Nanobody design against a Paenibacillus heme-binding protein

The nanobody covered a largely helical surface near the N-terminus of its target, a heme-binding protein from Paenibacillus, along with neighboring loops that included the C-terminal stretch. The surface mixed charged and polar side chains with exposed leucines and valines. Every structure and effect on binding described here came from calculation, not experiment.

Target sequence: MELTRRQTETLDAIQLFIDRHGYAPSTRELGAELGISSTSTIHGLLMQLKKKGRISWEPAQSRTLRVVQHAG

Starting nanobody, 121 residues: QVQLQESGGGVVGPGGSLRLACAFSGRTSRINFMAWFRQTPGEERDFVAAITSSGRLKSYGDFVEGRFTITRDNAKNTVNLQMNFLKPEDTADYYCAATELLEGGGYLRYWGQGTQVTVSS

Backbone model:
Amino acid sequence: MELTRRQTETLDAIQLFIDRHGYAPSTRELGAELGISSTSTIHGLLMQLKKKGRISWEPAQSRTLRVVQHAG
Amino acid sequence: QVQLQESGGGVVGPGGSLRLACAFSGRTSRINFMAWFRQTPGEERDFVAAITSSGRLKSYGDFVEGRFTITRDNAKNTVNLQMNFLKPEDTADYYCAATELLEGGGYLRYWGQGTQVTVSS
């Protein structure tokens, strides 16, 4: 599925955060990276990326956000 | 696929400056972001800086403390790292990396061969 520009930037920001820190960002930290203060906006971006199979996380667990690797 | 060539490394005194460049070529249309990493022998590779292909997002490792600036030049297909106020602890091999978003998910990273930066009195 094609990603919008903003969805691609969000995915890149997740990976860049992991590159920088070695652990996954919280929602607040991801918002700071993207210049987005609205948690509902960040959540919407994450839900779209999850719907498109590009990310996953464990509900109710912090720092579990990750980029999904697929064989195809 | 993607070919990367670093340049600009060298020897400089404390407080000095260097400008690293990374020329990239090949199938660059799928590259999402370019980054610099550094490594000293026996240690893990440290994230230095990254810039997205759009230029909209930049990120820096905490140790950078405002001393380095990453920029990109689309006309020359280069990414540059301006390094100011260099300290002996900045001594390392500096690697350019290009990161491609895979169609099936995940990222693939291409690495250059590195350029040595030595900061010594």
């Amino acid at each position: 599925m094609e990603l919008t520009r903003r969805q691609t930037e969000t995915l890149d920001a997740i990976q860049l955060f992991i590159d920088r820190h070695g652990y996954a960002p919280s929602t607040r930290e991801l918002g700071a990276e993207l210049g987005i203060s609205s948690t509902s906006t960040i959540h919407g971006l994450l839900m779209q990326l999850k719907k498109k199979g590009r990310i996953s996380w464990e509900p109710a667990q912090s720092r579990t956000l990750r980029v999904v690797q697929h064989a195809g | 696929q993607v070919q990367l060539q670093e340049s600009g490394g060298g020897v400089v005194g404390p407080g000095g400056s260097l400008r690293l460049a990374c020329a990239f070529s090949g199938r660059t249309s799928r590259i999402n972001f370019m980054a610099w990493f550094r490594q000293t022998p026996g240690e893990e590779r440290d994230f230095v800086a990254a810039i997205t292909s759009s230029g909209r997002l930049k990120s820096y490792g905490d140790f950078v403390e405002g001393r380095f600036t990453i920029t990109r030049d689309n006309a020359k297909n280069t990414v540059n790292l301006q390094m100011n106020f260099l300290k002996p602890e900045d001594t390392a091999d500096y690697y350019c990396a290009a990161t491609e978003l895979l169609e099936g998910g995940g990222y693939l990273r291409y690495w250059g061969q590195g350029t040595q930066v030595t900061v010594s009195s």

Residues are numbered sequentially along each chain, not by an antibody scheme. Each mutant was built on and compared with the baseline, the best design up to that point.

Mutant 1. Leu57→Pro replaced a CDR2 leucine that rested against target Ala13. Predicted affinity fell sharply. The proline only grazed target Leu16, and binder Arg56 lost its packing against target Arg5. Proline's short, rigid ring probably reached the helix poorly and constrained the loop.

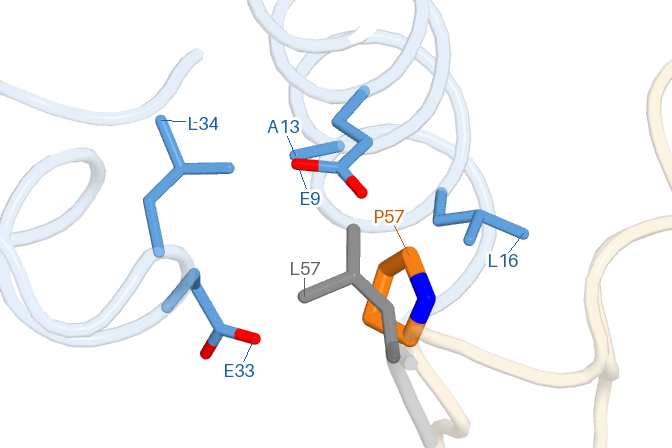
Leu57→Pro near target Ala13 and Leu16, with the old side chain gray, the new one orange and target residues blue. The close-ups each come from a single predicted structure, whose polar contacts are dashed; the discussion ignores those that don't recur across predictions.

Mutant 2. Leu57→Met changed the same contact with target Ala13, while Glu103→Arg reversed a CDR3 charge lying at the margin of target Arg54. The pair ranked far lower, and no reliable binding pose emerged. A new arginine beside the target's could have been repulsive, but the two substitutions could not be separated.

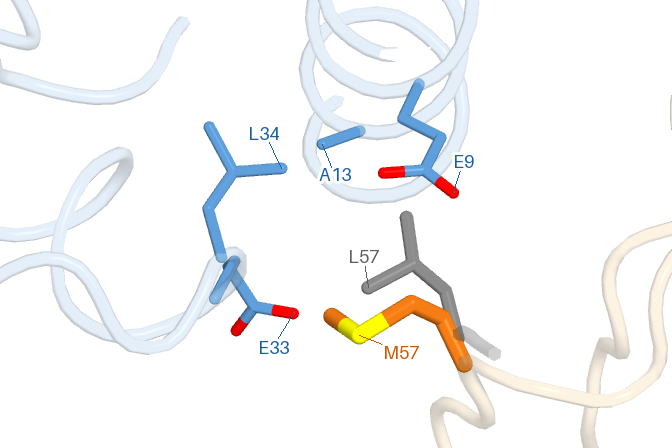
Leu57→Met, superimposed on the baseline pose, near target Glu9, Ala13, Glu33 and Leu34.

Mutant 3. Ser53→Lys and Ser54→Tyr enlarged two CDR2 serines, the first without a stable target contact and the second just brushing target Glu9. Predicted affinity rose, and both entered the baseline. Tyr54 packed against target Arg5, while Lys53 found no lasting partner. Binder Arg56 left Arg5, easing a like-charge encounter, and binder Ala50 and Gly105 gained contacts with target Leu16 and His70, respectively. An aromatic ring plausibly suited Arg5 better than another arginine, though neither substitution was tested alone.

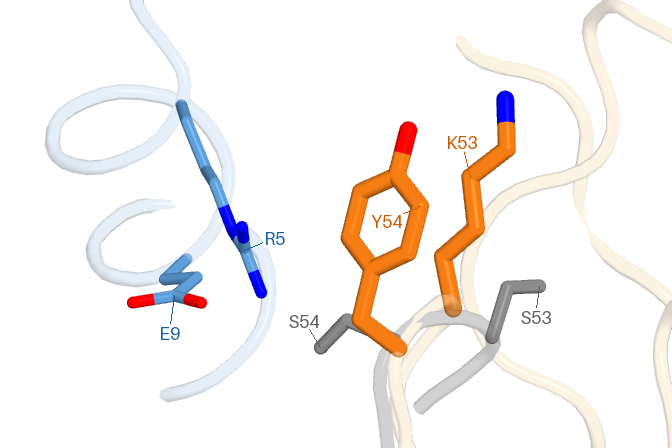
Ser53→Lys and Ser54→Tyr with target Arg5 and Glu9.

Mutant 4. Asn32→Leu altered a CDR1 residue now only lightly touching target Thr8 and Asp12, and Gly105→Arg altered a CDR3 glycine with a backbone hydrogen bond to target His70. The calculation strongly disfavored this mutant and could not place it with confidence. Either a greasy side chain beside aspartate or the loss of glycine's flexibility might have been responsible.

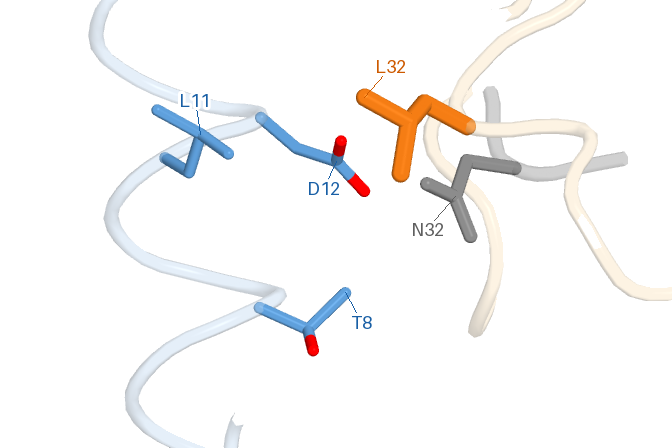
Asn32→Leu beside target Thr8, Leu11 and Asp12.

Mutant 5. Leu57→Thr shortened a side chain now skimming target Glu9, Ala13, Glu33 and Leu34. It came with Leu102→Asp in CDR3, where the backbone hydrogen-bonded to target Arg54. The mutant underperformed badly in silico, with no dependable pose. Both substitutions removed hydrophobic bulk, which may have outweighed any attraction between the aspartate and Arg54.

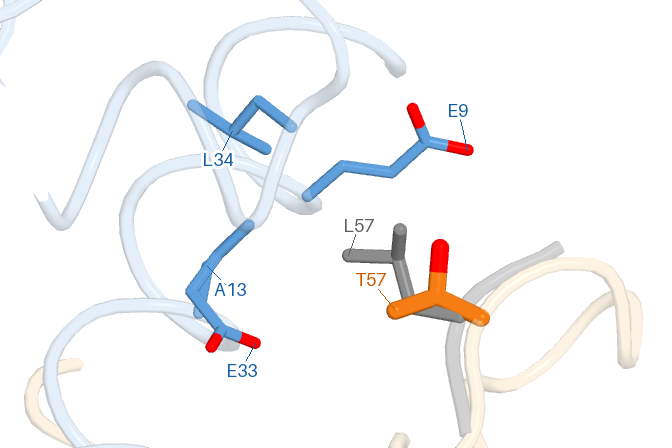
Leu57→Thr, overlaid on the baseline pose, with target Glu9, Ala13, Glu33 and Leu34.

Mutant 6. Tyr54→Ser removed the ring lying against target Arg5, and Gly104→Tyr added one in CDR3, at the fringe of target Arg54 and His70. Predicted affinity was much lower, and the binding mode was uncertain. Losing the Arg5 contact was one possible cause and crowding in CDR3 another.

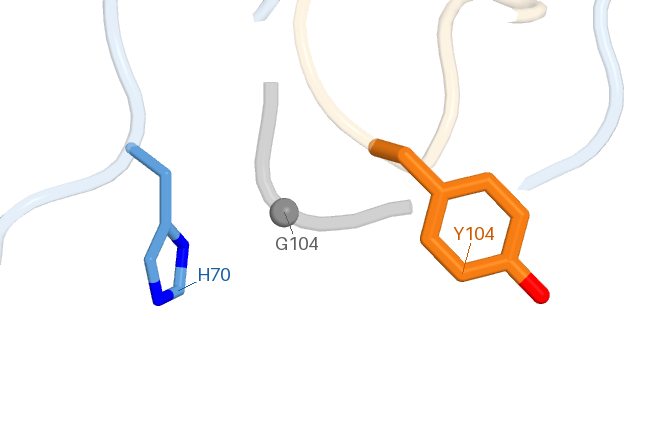
Gly104→Tyr, placed on the baseline pose, beside target His70.

Mutant 7. Phe33→Ser and Tyr107→Val removed two central aromatics. Phe33 in CDR1 had covered target Asp12, Gln15 and Leu16; Tyr107 in CDR3 had lain against target Leu11, Gln15 and Val67 and hydrogen-bonded to both the backbone and side chain of Asp12. The mutant ranked far lower. Ser33 scarcely reached the helix, and Val107 retained Val67 and made a backbone bond to target Val68 but lost both Asp12 bonds. New packing elsewhere apparently could not make up for the two rings.

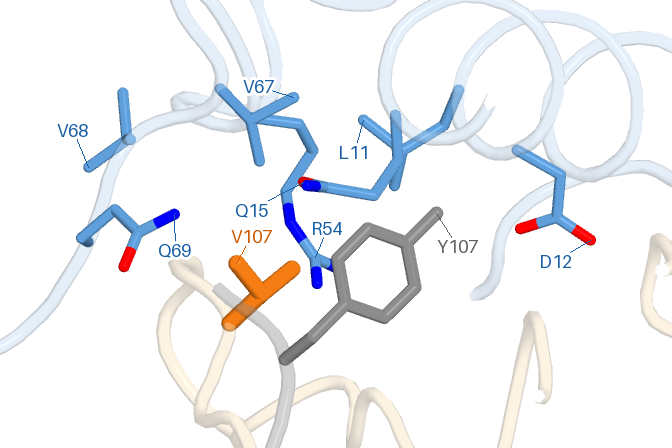
Tyr107→Val with target Leu11, Asp12, Gln15 and Val67 among the surrounding residues.

Mutant 8. Ser59→Asn enlarged a CDR2 residue in slight contact with target Arg20. Predicted affinity fell steeply, and no trustworthy complex was obtained. The space may have admitted only a small side chain, but so light a contact did not explain the size of the loss.

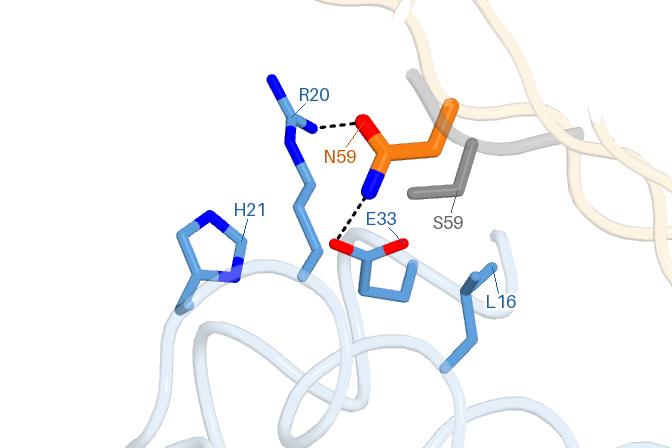
Ser59→Asn near target Leu16, Arg20, His21 and Glu33.

Mutant 9. Thr52→Val exchanged a hydroxyl for a methyl at a CDR2 position grazing target Asp12 and Leu16. This was heavily disfavored by the calculation, which settled on no clear pose. Since the two side chains are nearly the same shape, the hydroxyl probably mattered, either to the loop or to the acidic surface facing it.

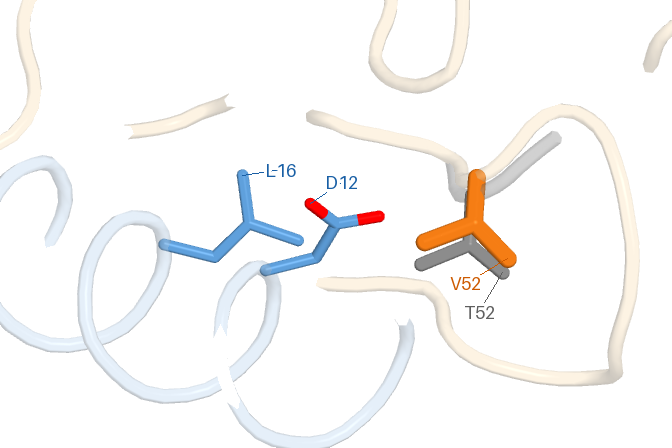
Thr52→Val, superimposed on the baseline pose, with target Asp12 and Leu16.

Mutant 10. Asn32→Arg put a positive charge where the asparagine had lightly touched target Thr8 and Asp12. The mutant ranked lower. Arg32 packed against both and formed a salt bridge with Asp12, but binder Leu102 lost its backbone bond to target Arg54. The bridge perhaps failed to repay that loss and the cost of immobilizing a long side chain.

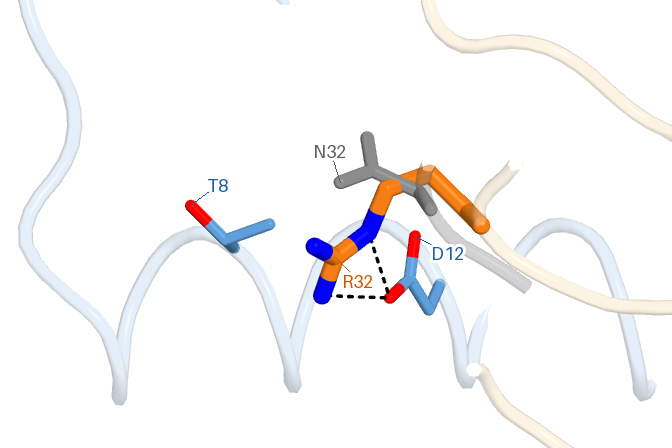
Asn32→Arg with target Thr8 and Asp12.

Mutant 11. Asn32→Phe, at the edge of target Thr8 and Asp12, was combined with Thr52→Asn, at the edge of Asp12 and Leu16. Predicted affinity was far lower, and the pose was unresolved. Position 52 had already proved sensitive, so the result said little about an aromatic at 32.

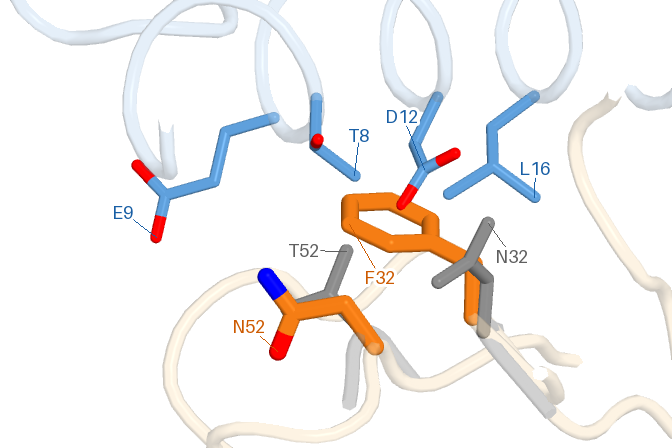
Asn32→Phe and Thr52→Asn, overlaid on the baseline pose, near target Thr8, Glu9, Asp12 and Leu16.

Mutant 12. Arg109→Tyr replaced a CDR3 arginine that formed a salt bridge with target Asp19. It outperformed the baseline in silico and was carried forward. Tyr109 hydrogen-bonded to both target Gln15 and Asp19. A rigid ring presenting a hydroxyl to two partners probably suited this site better than a flexible charge.

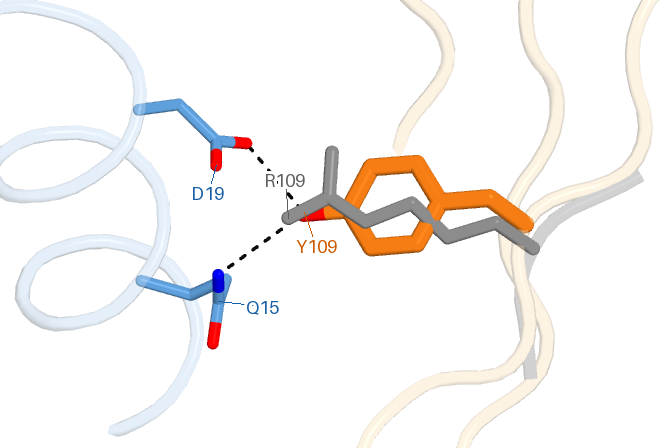
Arg109→Tyr with target Gln15 and Asp19.

Mutant 13. Phe33→Ile changed the ring over target Asp12, Gln15 and Leu16, and Leu101→Ile changed a CDR3 contact with target Leu11. Predicted affinity dropped greatly. Both isoleucines kept the same partners and CDR2 gained some packing, although framework Phe37 lost contact with target Asp19. The contacts hardly accounted for the drop; branching close to the backbone may have spoiled the fit.

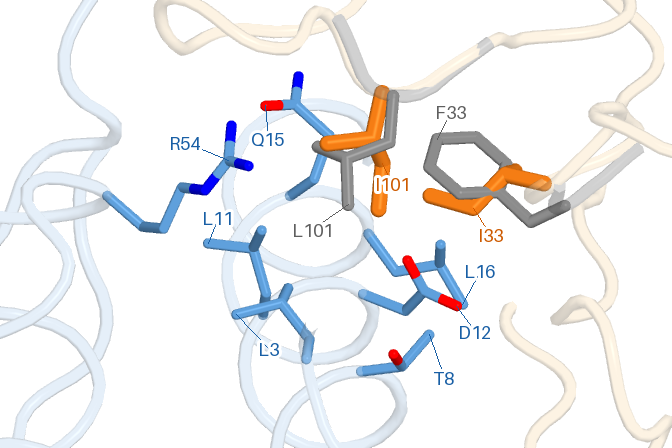
Phe33→Ile and Leu101→Ile with target residues including Leu11, Asp12, Gln15 and Leu16.

Mutant 14. Asn32→Glu and Tyr107→Ile replaced two residues that both hydrogen-bonded to target Asp12 in the current baseline; the tyrosine also lay against target Leu11, Gln15 and Val67. The mutant ranked much lower. Glu32 brought a negative charge close to Asp12, and Ile107 kept only Gln15 and Val67. Trading hydrogen bonds for repulsion at the aspartate was the likely cause.

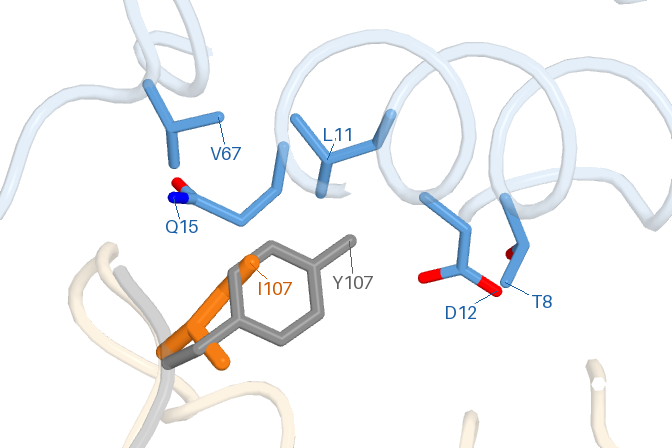
Tyr107→Ile with target Thr8, Leu11, Asp12, Gln15 and Val67.

Mutant 15. Gly104→Tyr was tried alone, at a glycine that now shared a backbone hydrogen bond with target Ala71. Predicted affinity was essentially unchanged, and the baseline stayed. The ring packed against target His70 in place of that bond, apparently an even trade. This pointed to Tyr54→Ser as the main problem in mutant 6, although the baseline had since changed.

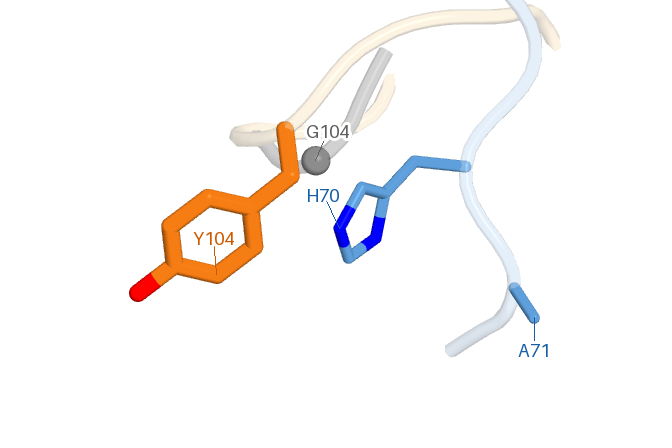
Gly104→Tyr beside target His70 and Ala71.

Mutant 16. Tyr109→Lys put a positive charge in place of the hydroxyl bonded to target Gln15 and Asp19. It underperformed by a wide margin in silico and gave no convincing pose. With both arginine and lysine ranking below tyrosine, charge complementarity alone seemed insufficient here.

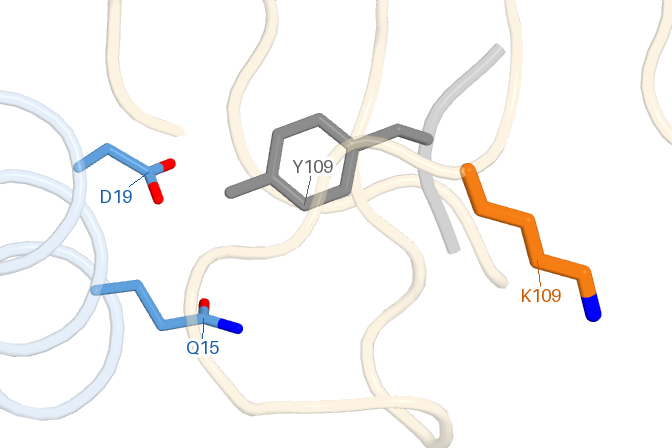
Tyr109→Lys with target Gln15 and Asp19.

Mutant 17. Phe33→Tyr added a hydroxyl to the ring on target Asp12, Gln15 and Leu16, while Tyr54→Met replaced the ring on target Arg5. Predicted affinity was lower. Tyr33 kept its packing and hydrogen-bonded to target Asp19, but binder Phe37 lost that residue and Met54 hardly reached Arg5. The weakened Arg5 contact may have contributed, leaving Tyr33's own effect unclear.

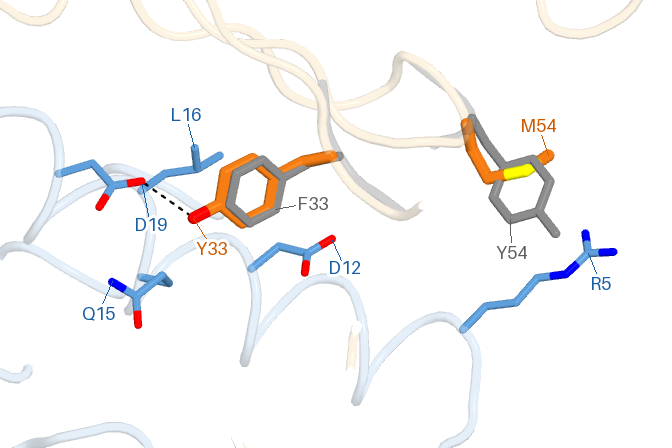
Phe33→Tyr and Tyr54→Met with target Arg5, Asp12, Gln15, Leu16 and Asp19.

Mutant 18. Asn32→Gln lengthened a side chain hydrogen-bonded to target Asp12, and Phe33→Leu shrank the one covering Asp12, Gln15 and Leu16. The calculation disfavored the pair. Gln32 lost the bond, Leu33 held only Gln15 and Leu16, and binder Leu101 left target Leu11. Poorer coverage of Asp12 by CDR1 probably outweighed the contacts gained by binder Lys53 and Tyr54.

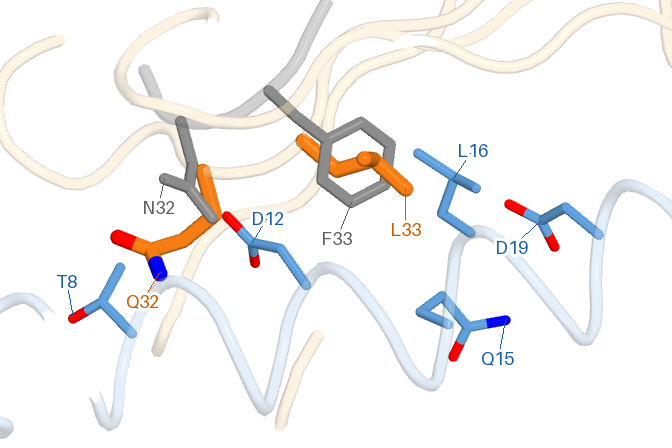
Asn32→Gln and Phe33→Leu with target Thr8, Asp12, Gln15, Leu16 and Asp19.

Mutant 19. Asn32→Tyr replaced the same hydrogen-bond partner of target Asp12, and Gly104→Asn added a side chain where the backbone bonded to target Ala71. Predicted affinity was higher, and both were kept. Tyr32 packed against target Thr8 and Asp12, and Asn104 preserved the Ala71 bond. Binder Phe33 gained a backbone bond to Asp12 and Thr52 a bond to target Glu9, while binder Arg56 lost its Glu9 salt bridge and Phe37 and Phe47 left target Asp19. Closer seating on the helix may have explained the gain, which could not be assigned to either substitution alone.

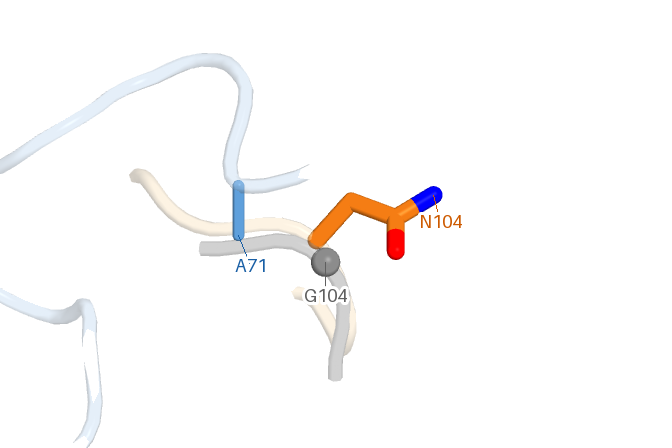
Gly104→Asn beside target Ala71.

Mutant 19 was the best design overall, carrying Asn32→Tyr, Ser53→Lys, Ser54→Tyr, Gly104→Asn and Arg109→Tyr. It ranked far higher than the starting nanobody, and its interface was modelled with confidence.

Final sequence: QVQLQESGGGVVGPGGSLRLACAFSGRTSRIYFMAWFRQTPGEERDFVAAITKYGRLKSYGDFVEGRFTITRDNAKNTVNLQMNFLKPEDTADYYCAATELLENGGYLYYWGQGTQVTVSS

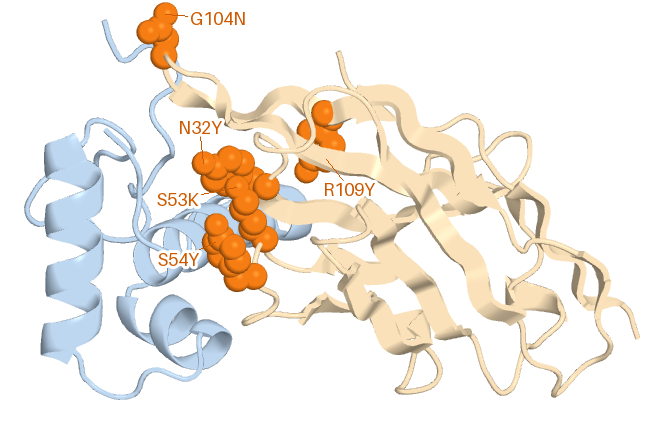
The final complex, with the target pale blue, the binder pale orange and side chains that differ from the start as orange spheres.

The predictions favored aromatic side chains along the target's N-terminal helix. Binder Phe33 and Tyr107 formed the core around target Leu11, Asp12, Gln15 and Leu16, with the tyrosine also hydrogen-bonding to Asp12. Tyr54 covered target Arg5, Tyr32 covered target Thr8 and Asp12, and Tyr109 bonded to target Asp19. Small hydroxyl side chains were preferred at binder positions 52 and 59, which finally bonded to target Glu9 and Arg20, respectively. Leucines at 57 and 101 supplied hydrophobic packing, and the CDR3 backbone held target Arg54, Val68 and Ala71, with position 104 tolerating varied side chains.

The calculations argued against proline at binder position 57, valine at 52, asparagine at 59 and positive residues at 32 or 109. On the weaker evidence of paired substitutions, they also argued against giving up the rings at 33, 54 and 107 or placing an acid beside target Asp12. Despite this surface's many charges, the predictions favored close packing and hydrogen bonds over salt bridges.